The binder, a 90-residue helical miniprotein, covers a patch of helices and loops where hydrophobic side chains lie among charged and polar ones. This surface belongs to EIIA 2, a protein of the phosphoenolpyruvate-dependent sugar phosphotransferase system from Bacillota. Every structure and binding outcome here is computed, and none is measured.

Target: MRRLEMKTRYLVIHGTADNNEQAIKLCGEALYKAGIVSENFGDLCAKRERDFPTGLPTEIPTAIPHVKDEGITENAICLLKLNHPVTFKRLDDDTEEVKTDMIFNLAIRDADEHLAVLQKMMAFLNNPEVLTKCKKLSNEETEVYLQEQLES

Starting binder: MEEGLTEEEKEEIKKEIVEEIENVIDELIEIVKEYGDEENEVLQLLKKAKRVLRRIYEEGPPLDSVIIGAYYLKGLAINETRDFLREVLQ

Structure prediction before any mutation:
Amino acid sequence: MRRLEMKTRYLVIHGTADNNEQAIKLCGEALYKAGIVSENFGDLCAKRERDFPTGLPTEIPTAIPHVKDEGITENAICLLKLNHPVTFKRLDDDTEEVKTDMIFNLAIRDADEHLAVLQKMMAFLNNPEVLTKCKKLSNEETEVYLQEQLES
Amino acid sequence: MEEGLTEEEKEEIKKEIVEEIENVIDELIEIVKEYGDEENEVLQLLKKAKRVLRRIYEEGPPLDSVIIGAYYLKGLAINETRDFLREVLQ
Repeated sequence: MRRLEMKTRYLVIHGTADNNEQAIKLCGEALYKAGIVSENFGDLCAKRERDFPTGLPTEIPTAIPHVKDEGITENAICLLKLNHPVTFKRLDDDTEEVKTDMIFNLAIRDADEHLAVLQKMMAFLNNPEVLTKCKKLSNEETEVYLQEQLES
Repeated sequence: MEEGLTEEEKEEIKKEIVEEIENVIDELIEIVKEYGDEENEVLQLLKKAKRVLRRIYEEGPPLDSVIIGAYYLKGLAINETRDFLREVLQ
């Protein structure tokens, strides 16, 4: 377990959801089963999403659901690759929507300590070449790729 | 133990991040104005990004939400300005 102390954990899952709240809950369940968050984390993220949408209207759209919660035990990113896109309202304009098949559910324990990873994450999400590669790689390969891209 | 930030320290960090990125966006706005008119789509996007950044700060979300939103908007602003300049200058 040599990478669990102060580092971000990366989980990549595949799935199907009918809407954005179901997609968020799939991510939260994976994080919960990994011991990273409380059982209700996905519900908290979904609730926050209604008030502060996280859809990103980049060339390849994504979403970054997240919530502050004392039950987060370590920093983590769960990427859900969806079989079919779901709709998110836009972070930069909540009267507009995006459809995305790539959901990055963020578990942030200490944002000030992980600012560099978050900055790299935001640059990563604005780069269609790296997102296209995430779609082509297996889930295990995507986990390694994310770590390489966000921590180098 | 420790080093958790106070609520006052978190608020100061939020303010500093928002102001820094507003200044970046203002500089990008001035650059785009040299090559486009007021109806330029990139100029309008930059102005909108600045409004959204201010809204995120004023609605009082936690520090992590401010960091995420502010750095997304910074990246968007930089990438759109870069693409605009590539088109105009080449």

Substitutions are always in the binder, and each candidate is made from, and compared with, the best design so far.

## Candidate 1

Q: Binder Gly75 and Leu76, in helix 3, only graze target Asn126. Do G75F and L76W raise binding?

A: They do, in the prediction, and both are kept. Phe75 packs against target Met122 and Ala123, while Trp76 skims Asp92 and Asn126. Added hydrophobic contact may help, though neither substitution is isolated.

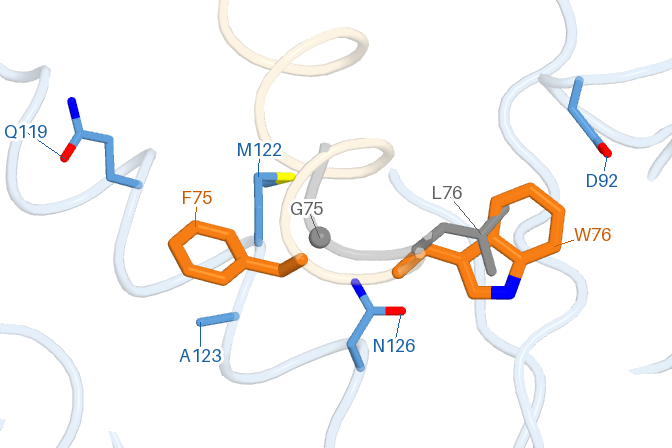
G75F and L76W near target Met122, Ala123 and Asn126, with old side chains gray, new ones orange and target residues blue. Each close-up shows one of several predicted models, with close polar atoms joined by dashes; the text follows the consensus of the predictions, so the two can differ.

## Candidate 2

Q: Binder Glu3, in a loop, has no steady contact. In helix 3, Ser65 hydrogen-bonds to target Arg48 and His66, and Ile67 packs against Ala111, Leu115 and Leu118. What verdict would you give E3D, S65I and I67V?

A: Favourable; predicted binding rises sharply, and all three are kept. Ile65 meets target Phe52 and Leu91, Val67 retains Leu115 and Leu118, and Asp3 brushes Lys68 and Ala111. The binder shifts, losing a salt bridge to target Asp93 but gaining packing through its Ile56, Pro62 and Leu63. A better hydrophobic fit is plausible, with the credit shared.

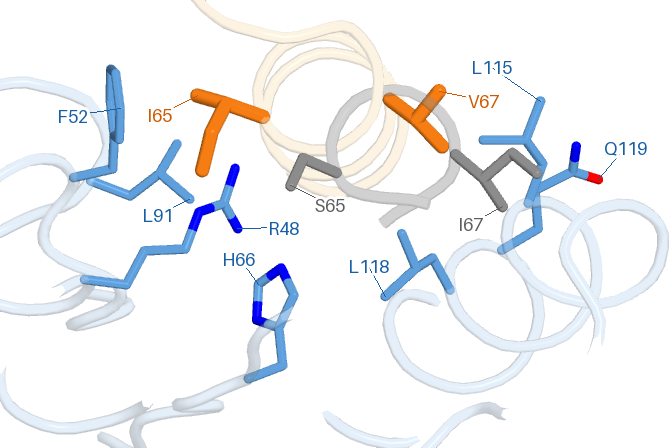
S65I and I67V among target Phe52, Leu91, Leu115 and Leu118.

## Candidate 3

Q: Binder Tyr72, in helix 3, lies against the target loop of Leu56, Pro57 and Thr58. Would Y72L disrupt binding?

A: Yes, severely, according to the model, which cannot place the binder with confidence. In this design, the smaller leucine may cover the loop too poorly.

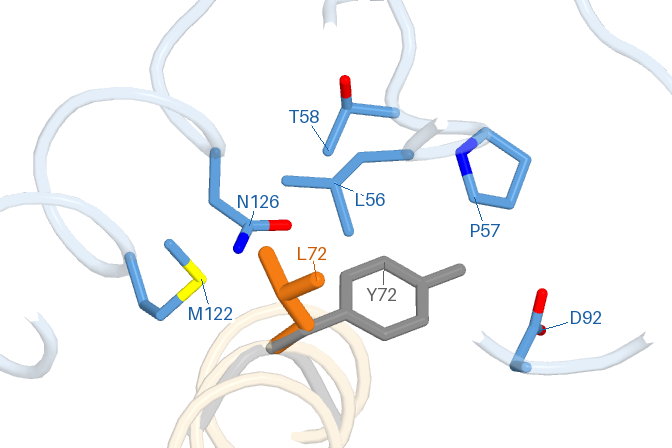
Y72L laid onto the earlier pose, beside target Leu56, Pro57 and Thr58.

## Candidate 4

Q: Binder Asp3 brushes target Lys68 and Ala111, and Leu63, in helix 3, packs against Leu115. Do D3N and L63Q raise binding?

A: They don't; predicted binding falls steeply, with no reliable pose. Losing a negative charge near lysine could hurt, as could putting a polar amide against leucine.

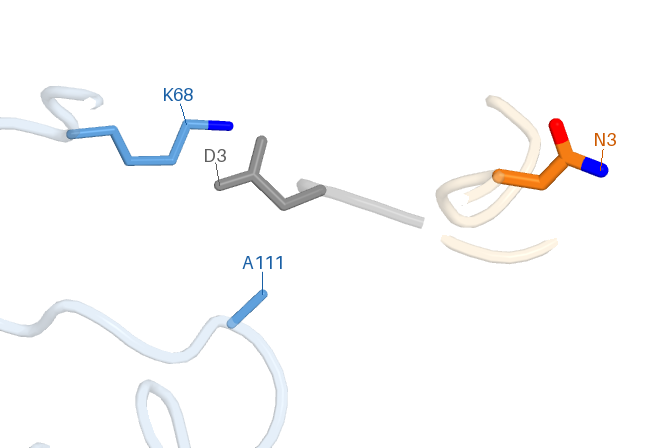
D3N laid onto the earlier pose, near target Lys68 and Ala111.

## Candidate 5

Q: Binder Pro62, just before helix 3, rests on target Phe52, and Tyr71, within that helix, on Gln119 and Met122. How would you judge P62T and Y71W?

A: Unfavourable; computed binding drops a long way, and the placement is uncertain. Threonine may loosen a turn that proline stiffens, or tryptophan may be too bulky.

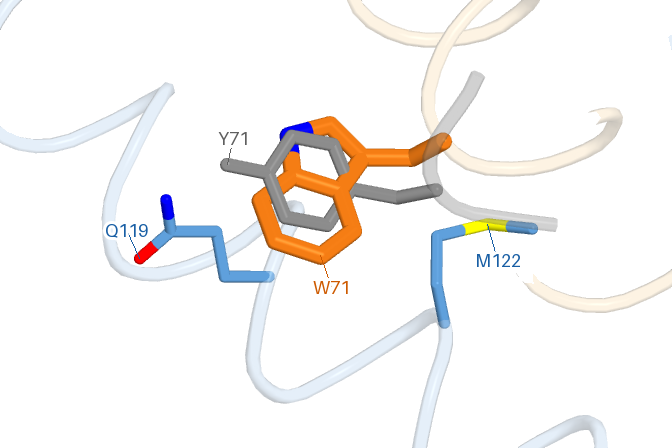
Y71W beside target Gln119 and Met122.

## Candidate 6

Q: Binder Asp64, in helix 3, makes a salt bridge with target Arg48, hydrogen-bonds to His66 and touches His114. Phe75 packs against Met122, Ala123 and Asn126. Would D64S and F75G disrupt binding?

A: Yes, predicted binding is far weaker. The binder adopts a different pose, with Ser64 hydrogen-bonded to target Asn126 and Gly75 grazing Arg48 and Phe52. The lost salt bridge may have been setting its orientation.

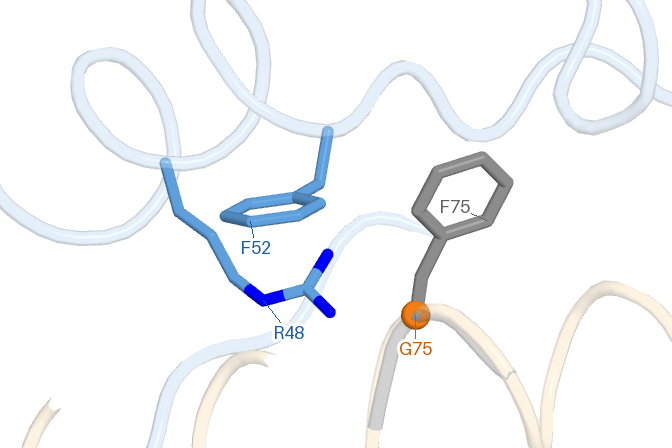
F75G near target Arg48 and Phe52, with the old binder laid onto the new pose.

## Candidate 7

Q: Binder Ile56, in helix 2, packs against target Asp92, while Asp64 holds Arg48 and His66. Do I56L and D64I raise binding?

A: They don't; they lower it in the prediction. The pose again differs, with binder Ile64 on target Pro57 and Leu56 making no steady contact. Isoleucine cannot pair with arginine's charge, a likely contributor.

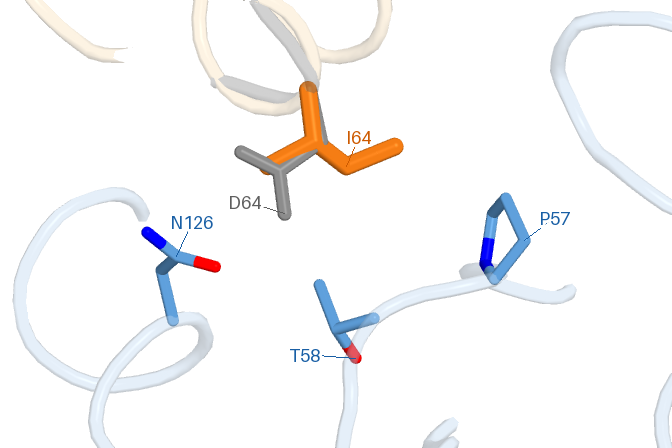
D64I near target Pro57, Thr58 and Asn126, with the old binder laid onto the new pose.

## Candidate 8

Q: Binder Asp64 pairs with target Arg48 and His66, whereas Trp76 only skims Asn126. What is your verdict on D64L and W76L?

A: Unfavourable; modelled binding is much weaker, and no convincing arrangement emerges. Replacing the charged aspartate with a hydrocarbon is the likelier cause, since the tryptophan touches so little.

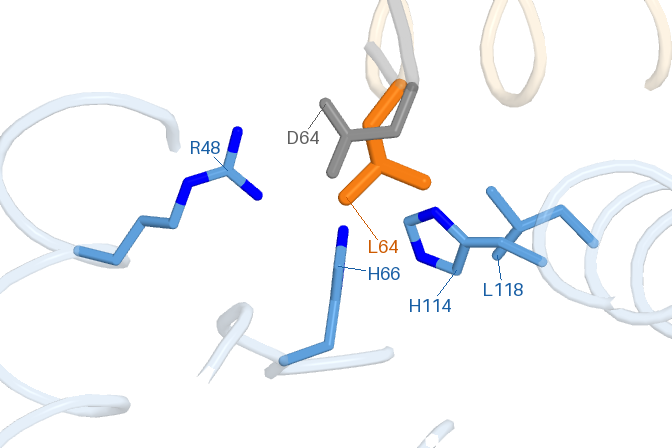
D64L laid onto the earlier pose, near target Arg48, His66 and His114.

## Candidate 9

Q: Binder Val52, in helix 2, grazes target Asp92, and Val67 packs against Leu115 and Leu118. Would V52I and V67P disrupt binding?

A: Yes, heavily, by prediction, leaving no trustworthy pose. Proline lacks the backbone NH that a helix needs, so it probably distorts helix 3.

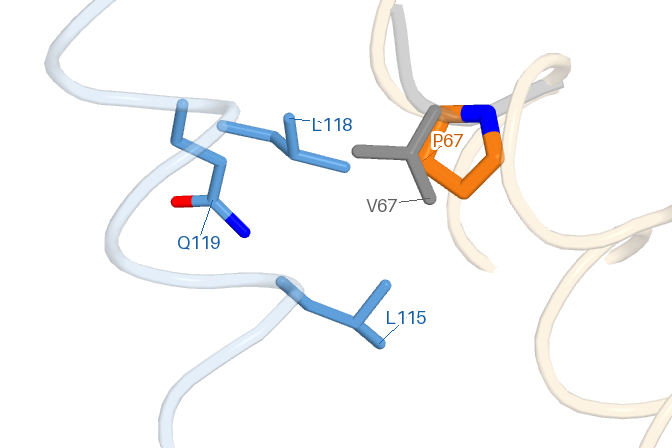
V67P laid onto the earlier pose, near target Leu115, Leu118 and Gln119.

## Candidate 10

Q: Binder Val52 grazes target Asp92, and Phe75 lies on Met122, Ala123 and Asn126. Do V52T and F75G raise binding?

A: They do, as computed, and both are kept. Thr52 still only grazes target Asp92, and Gly75 brushes Asn126. The backbone of binder Tyr72 gains a hydrogen bond to Asn126, while Asp64 loses touch with His114. Removing the ring may let the helix settle closer. Phe75 appears dispensable, which points to D64S in candidate 6.

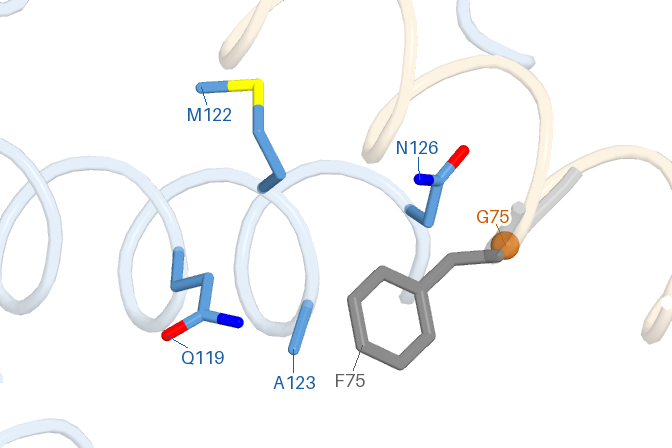
F75G near target Met122, Ala123 and Asn126.

## Candidate 11

Q: Binder Gly60, in a loop, has no steady contact. Tyr72 packs against target Leu56, Pro57, Thr58 and Asp92, with its backbone bonded to Asn126. How would you judge G60K and Y72L?

A: Neutral; predicted binding is about flat, and neither is kept. Lys60 finds no steady partner, while Leu72 packs against target Pro57, Asp92 and Met122. These contacts may offset those lost.

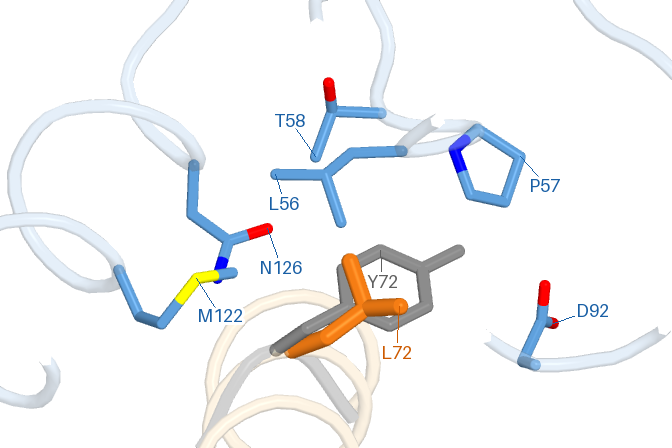
Y72L among target Pro57, Asp92 and Met122.

## Candidate 12

Q: With binder Tyr72 still on that target loop and Asp92, would Y72L alone disrupt binding?

A: Yes, predicted binding falls sharply, and the model settles on no dependable pose. The contacts do not explain why adding G60K makes leucine tolerable, so that tolerance looks fragile.

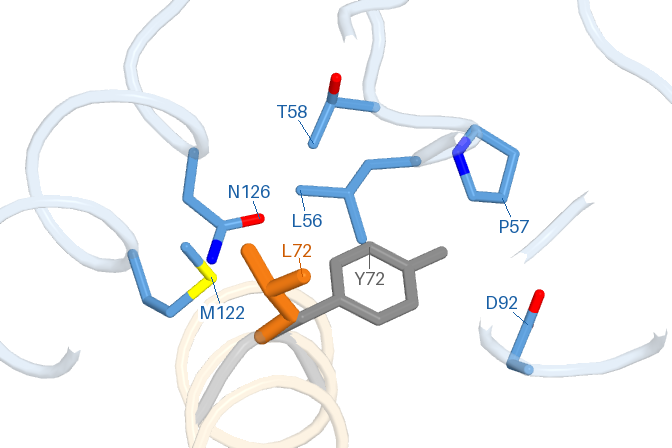
Y72L laid onto the earlier pose, near target Leu56, Pro57, Thr58 and Asp92.

## Candidate 13

Q: Binder Asn23, in helix 1, and Ile78, in helix 3, make no steady contact with the target. Do N23G and I78E raise binding?

A: They don't; computed binding is essentially level, and neither is kept. The new residues also stay off the target, which probably explains it.

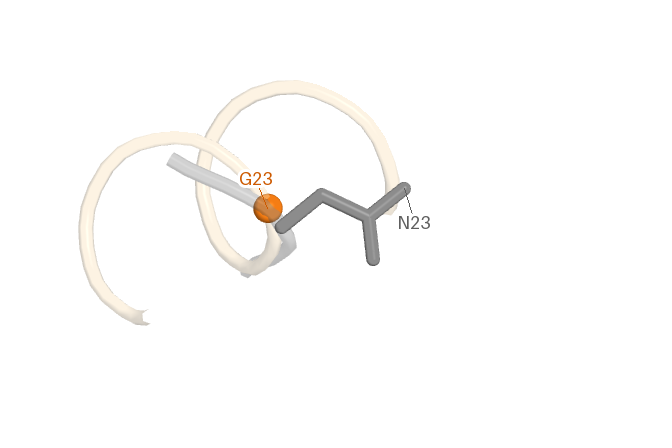
N23G, with no target residue close enough to draw.

## Candidate 14

Q: Binder Ile13, in helix 1, brushes target Leu115. Tyr71 hydrogen-bonds to Gln119 and packs against it and Met122. What verdict would you give I13V and Y71R?

A: Unfavourable; a large loss is predicted, with the binder's position unresolved. Flexible, charged arginine probably replaces the flat ring poorly, though I13V may contribute.

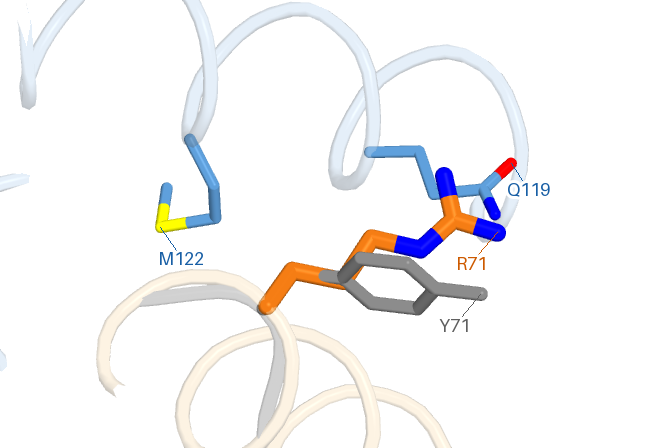
Y71R laid onto the earlier pose, beside target Gln119 and Met122.

## Candidate 15

Q: In helix 2, binder Thr52 grazes target Asp92, and Arg55 hydrogen-bonds to that residue's backbone. Would T52N and R55Y disrupt binding?

A: Yes, modelled binding is far weaker. Yet Asn52 packs against and hydrogen-bonds to target Asp92, and Tyr55 bonds to Asp94. These contacts don't explain the loss, but removing a positive charge beside the acidic loop might.

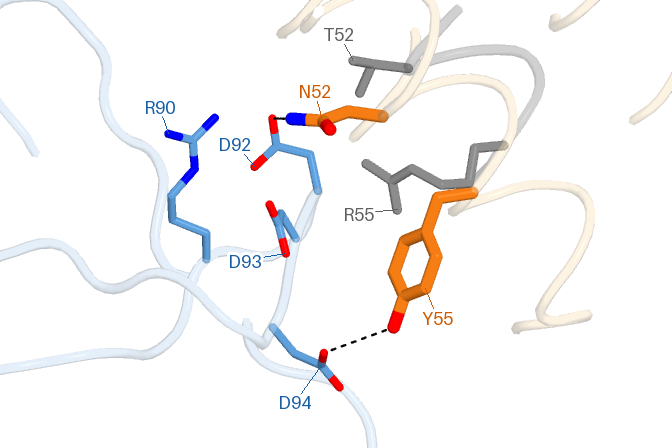
T52N and R55Y beside target Arg90, Asp92, Asp93 and Asp94.

## Candidate 16

Q: Binder Arg55 bonds to the backbone of target Asp92, and Asp64 to Arg48 and His66. Do R55E and D64E raise binding?

A: They don't; predicted binding plunges, and no pose is credible. Glu55 could be repelled by the target's aspartates, and Glu64, though still negative, may be too long.

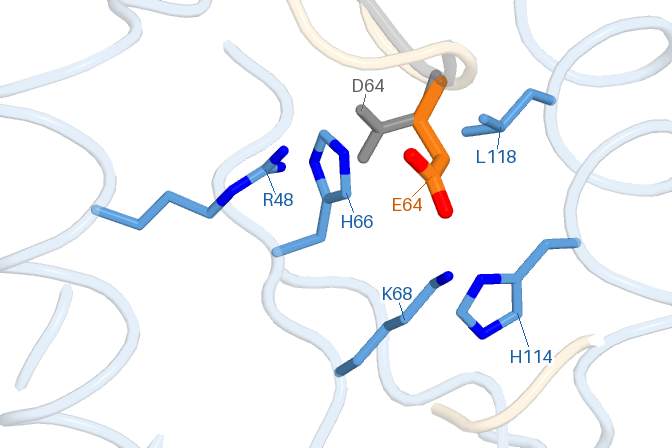
D64E laid onto the earlier pose, near target Arg48 and His66.

## Candidate 17

Q: Binder Ile68, in helix 3, nestles among target Ile64, Leu91, Leu118 and Met122, while Arg55 holds the Asp92 backbone. How would you judge R55H and I68Y?

A: Unfavourable; computed binding is much lower, without a well-defined pose. Tyrosine may overfill the hydrophobic pocket, and histidine lacks arginine's reach and dependable charge.

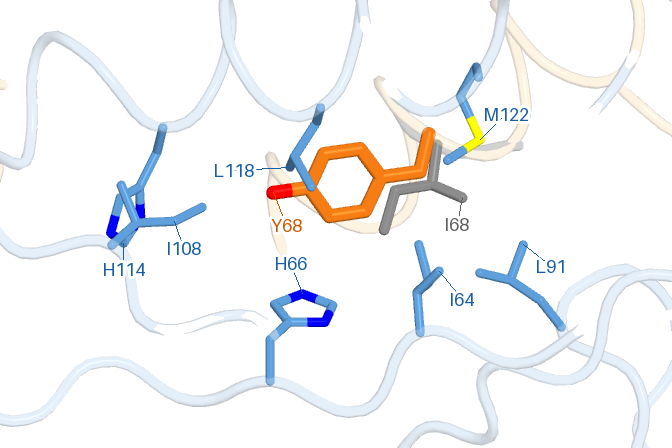
I68Y laid onto the earlier pose, among target Ile64, Leu91, Leu118 and Met122.

## Candidate 18

Q: Binder Trp76 only skims target Asn126. Would W76L disrupt binding?

A: No, it enhances predicted binding and is kept. Leu76 touches target Asn126 just as lightly, so the contacts don't explain the gain. The result does point to D64L as the trouble in candidate 8.

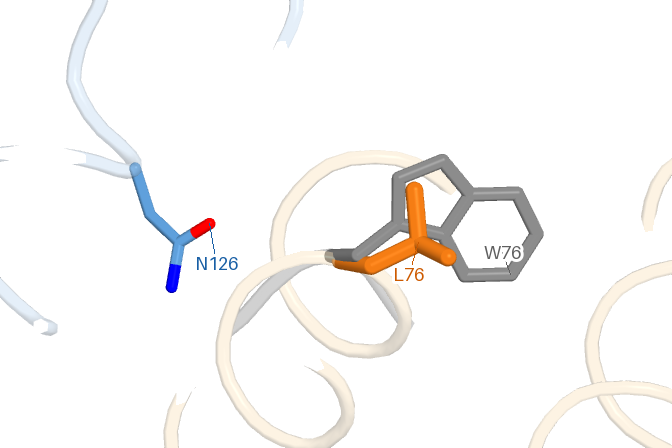
W76L beside target Asn126.

## What the target wants

Candidate 18 is the best overall, with a confidently modelled interface and far better predicted binding than the start. It carries E3D, V52T, S65I and I67V, with positions 75 and 76 back at their original residues.

Final binder: MEDGLTEEEKEEIKKEIVEEIENVIDELIEIVKEYGDEENEVLQLLKKAKRTLRRIYEEGPPLDIVVIGAYYLKGLAINETRDFLREVLQ

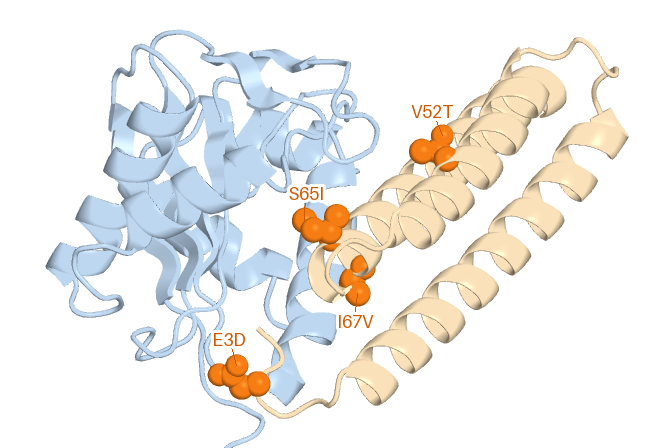
The final complex, with the target pale blue, the binder pale orange and side chains that differ from the start as orange spheres.

The predictions favor a hydrophobic face on and just before binder helix 3. Pro62 and Ile65 cover target Phe52, Leu63 and Val67 meet Leu115, and Ile68 fills the pocket of Ile64, Leu91, Leu118 and Met122. Tyrosine suits binder position 71, against target Gln119 and Met122, and is the safer choice at 72, against the Leu56 to Thr58 loop.

Around that face, they favor matched polar groups: binder Asp64 for target Arg48 and His66, Arg55 for the Asp92 backbone, and Asp3 for Lys68. Positions 75 and 76 need no large rings.

They weigh against replacing binder Asp64, Arg55 or Tyr71, putting proline in helix 3, adding bulk at 68, or making 63 polar. Each of those changes came paired with another, so their individual costs remain inferences.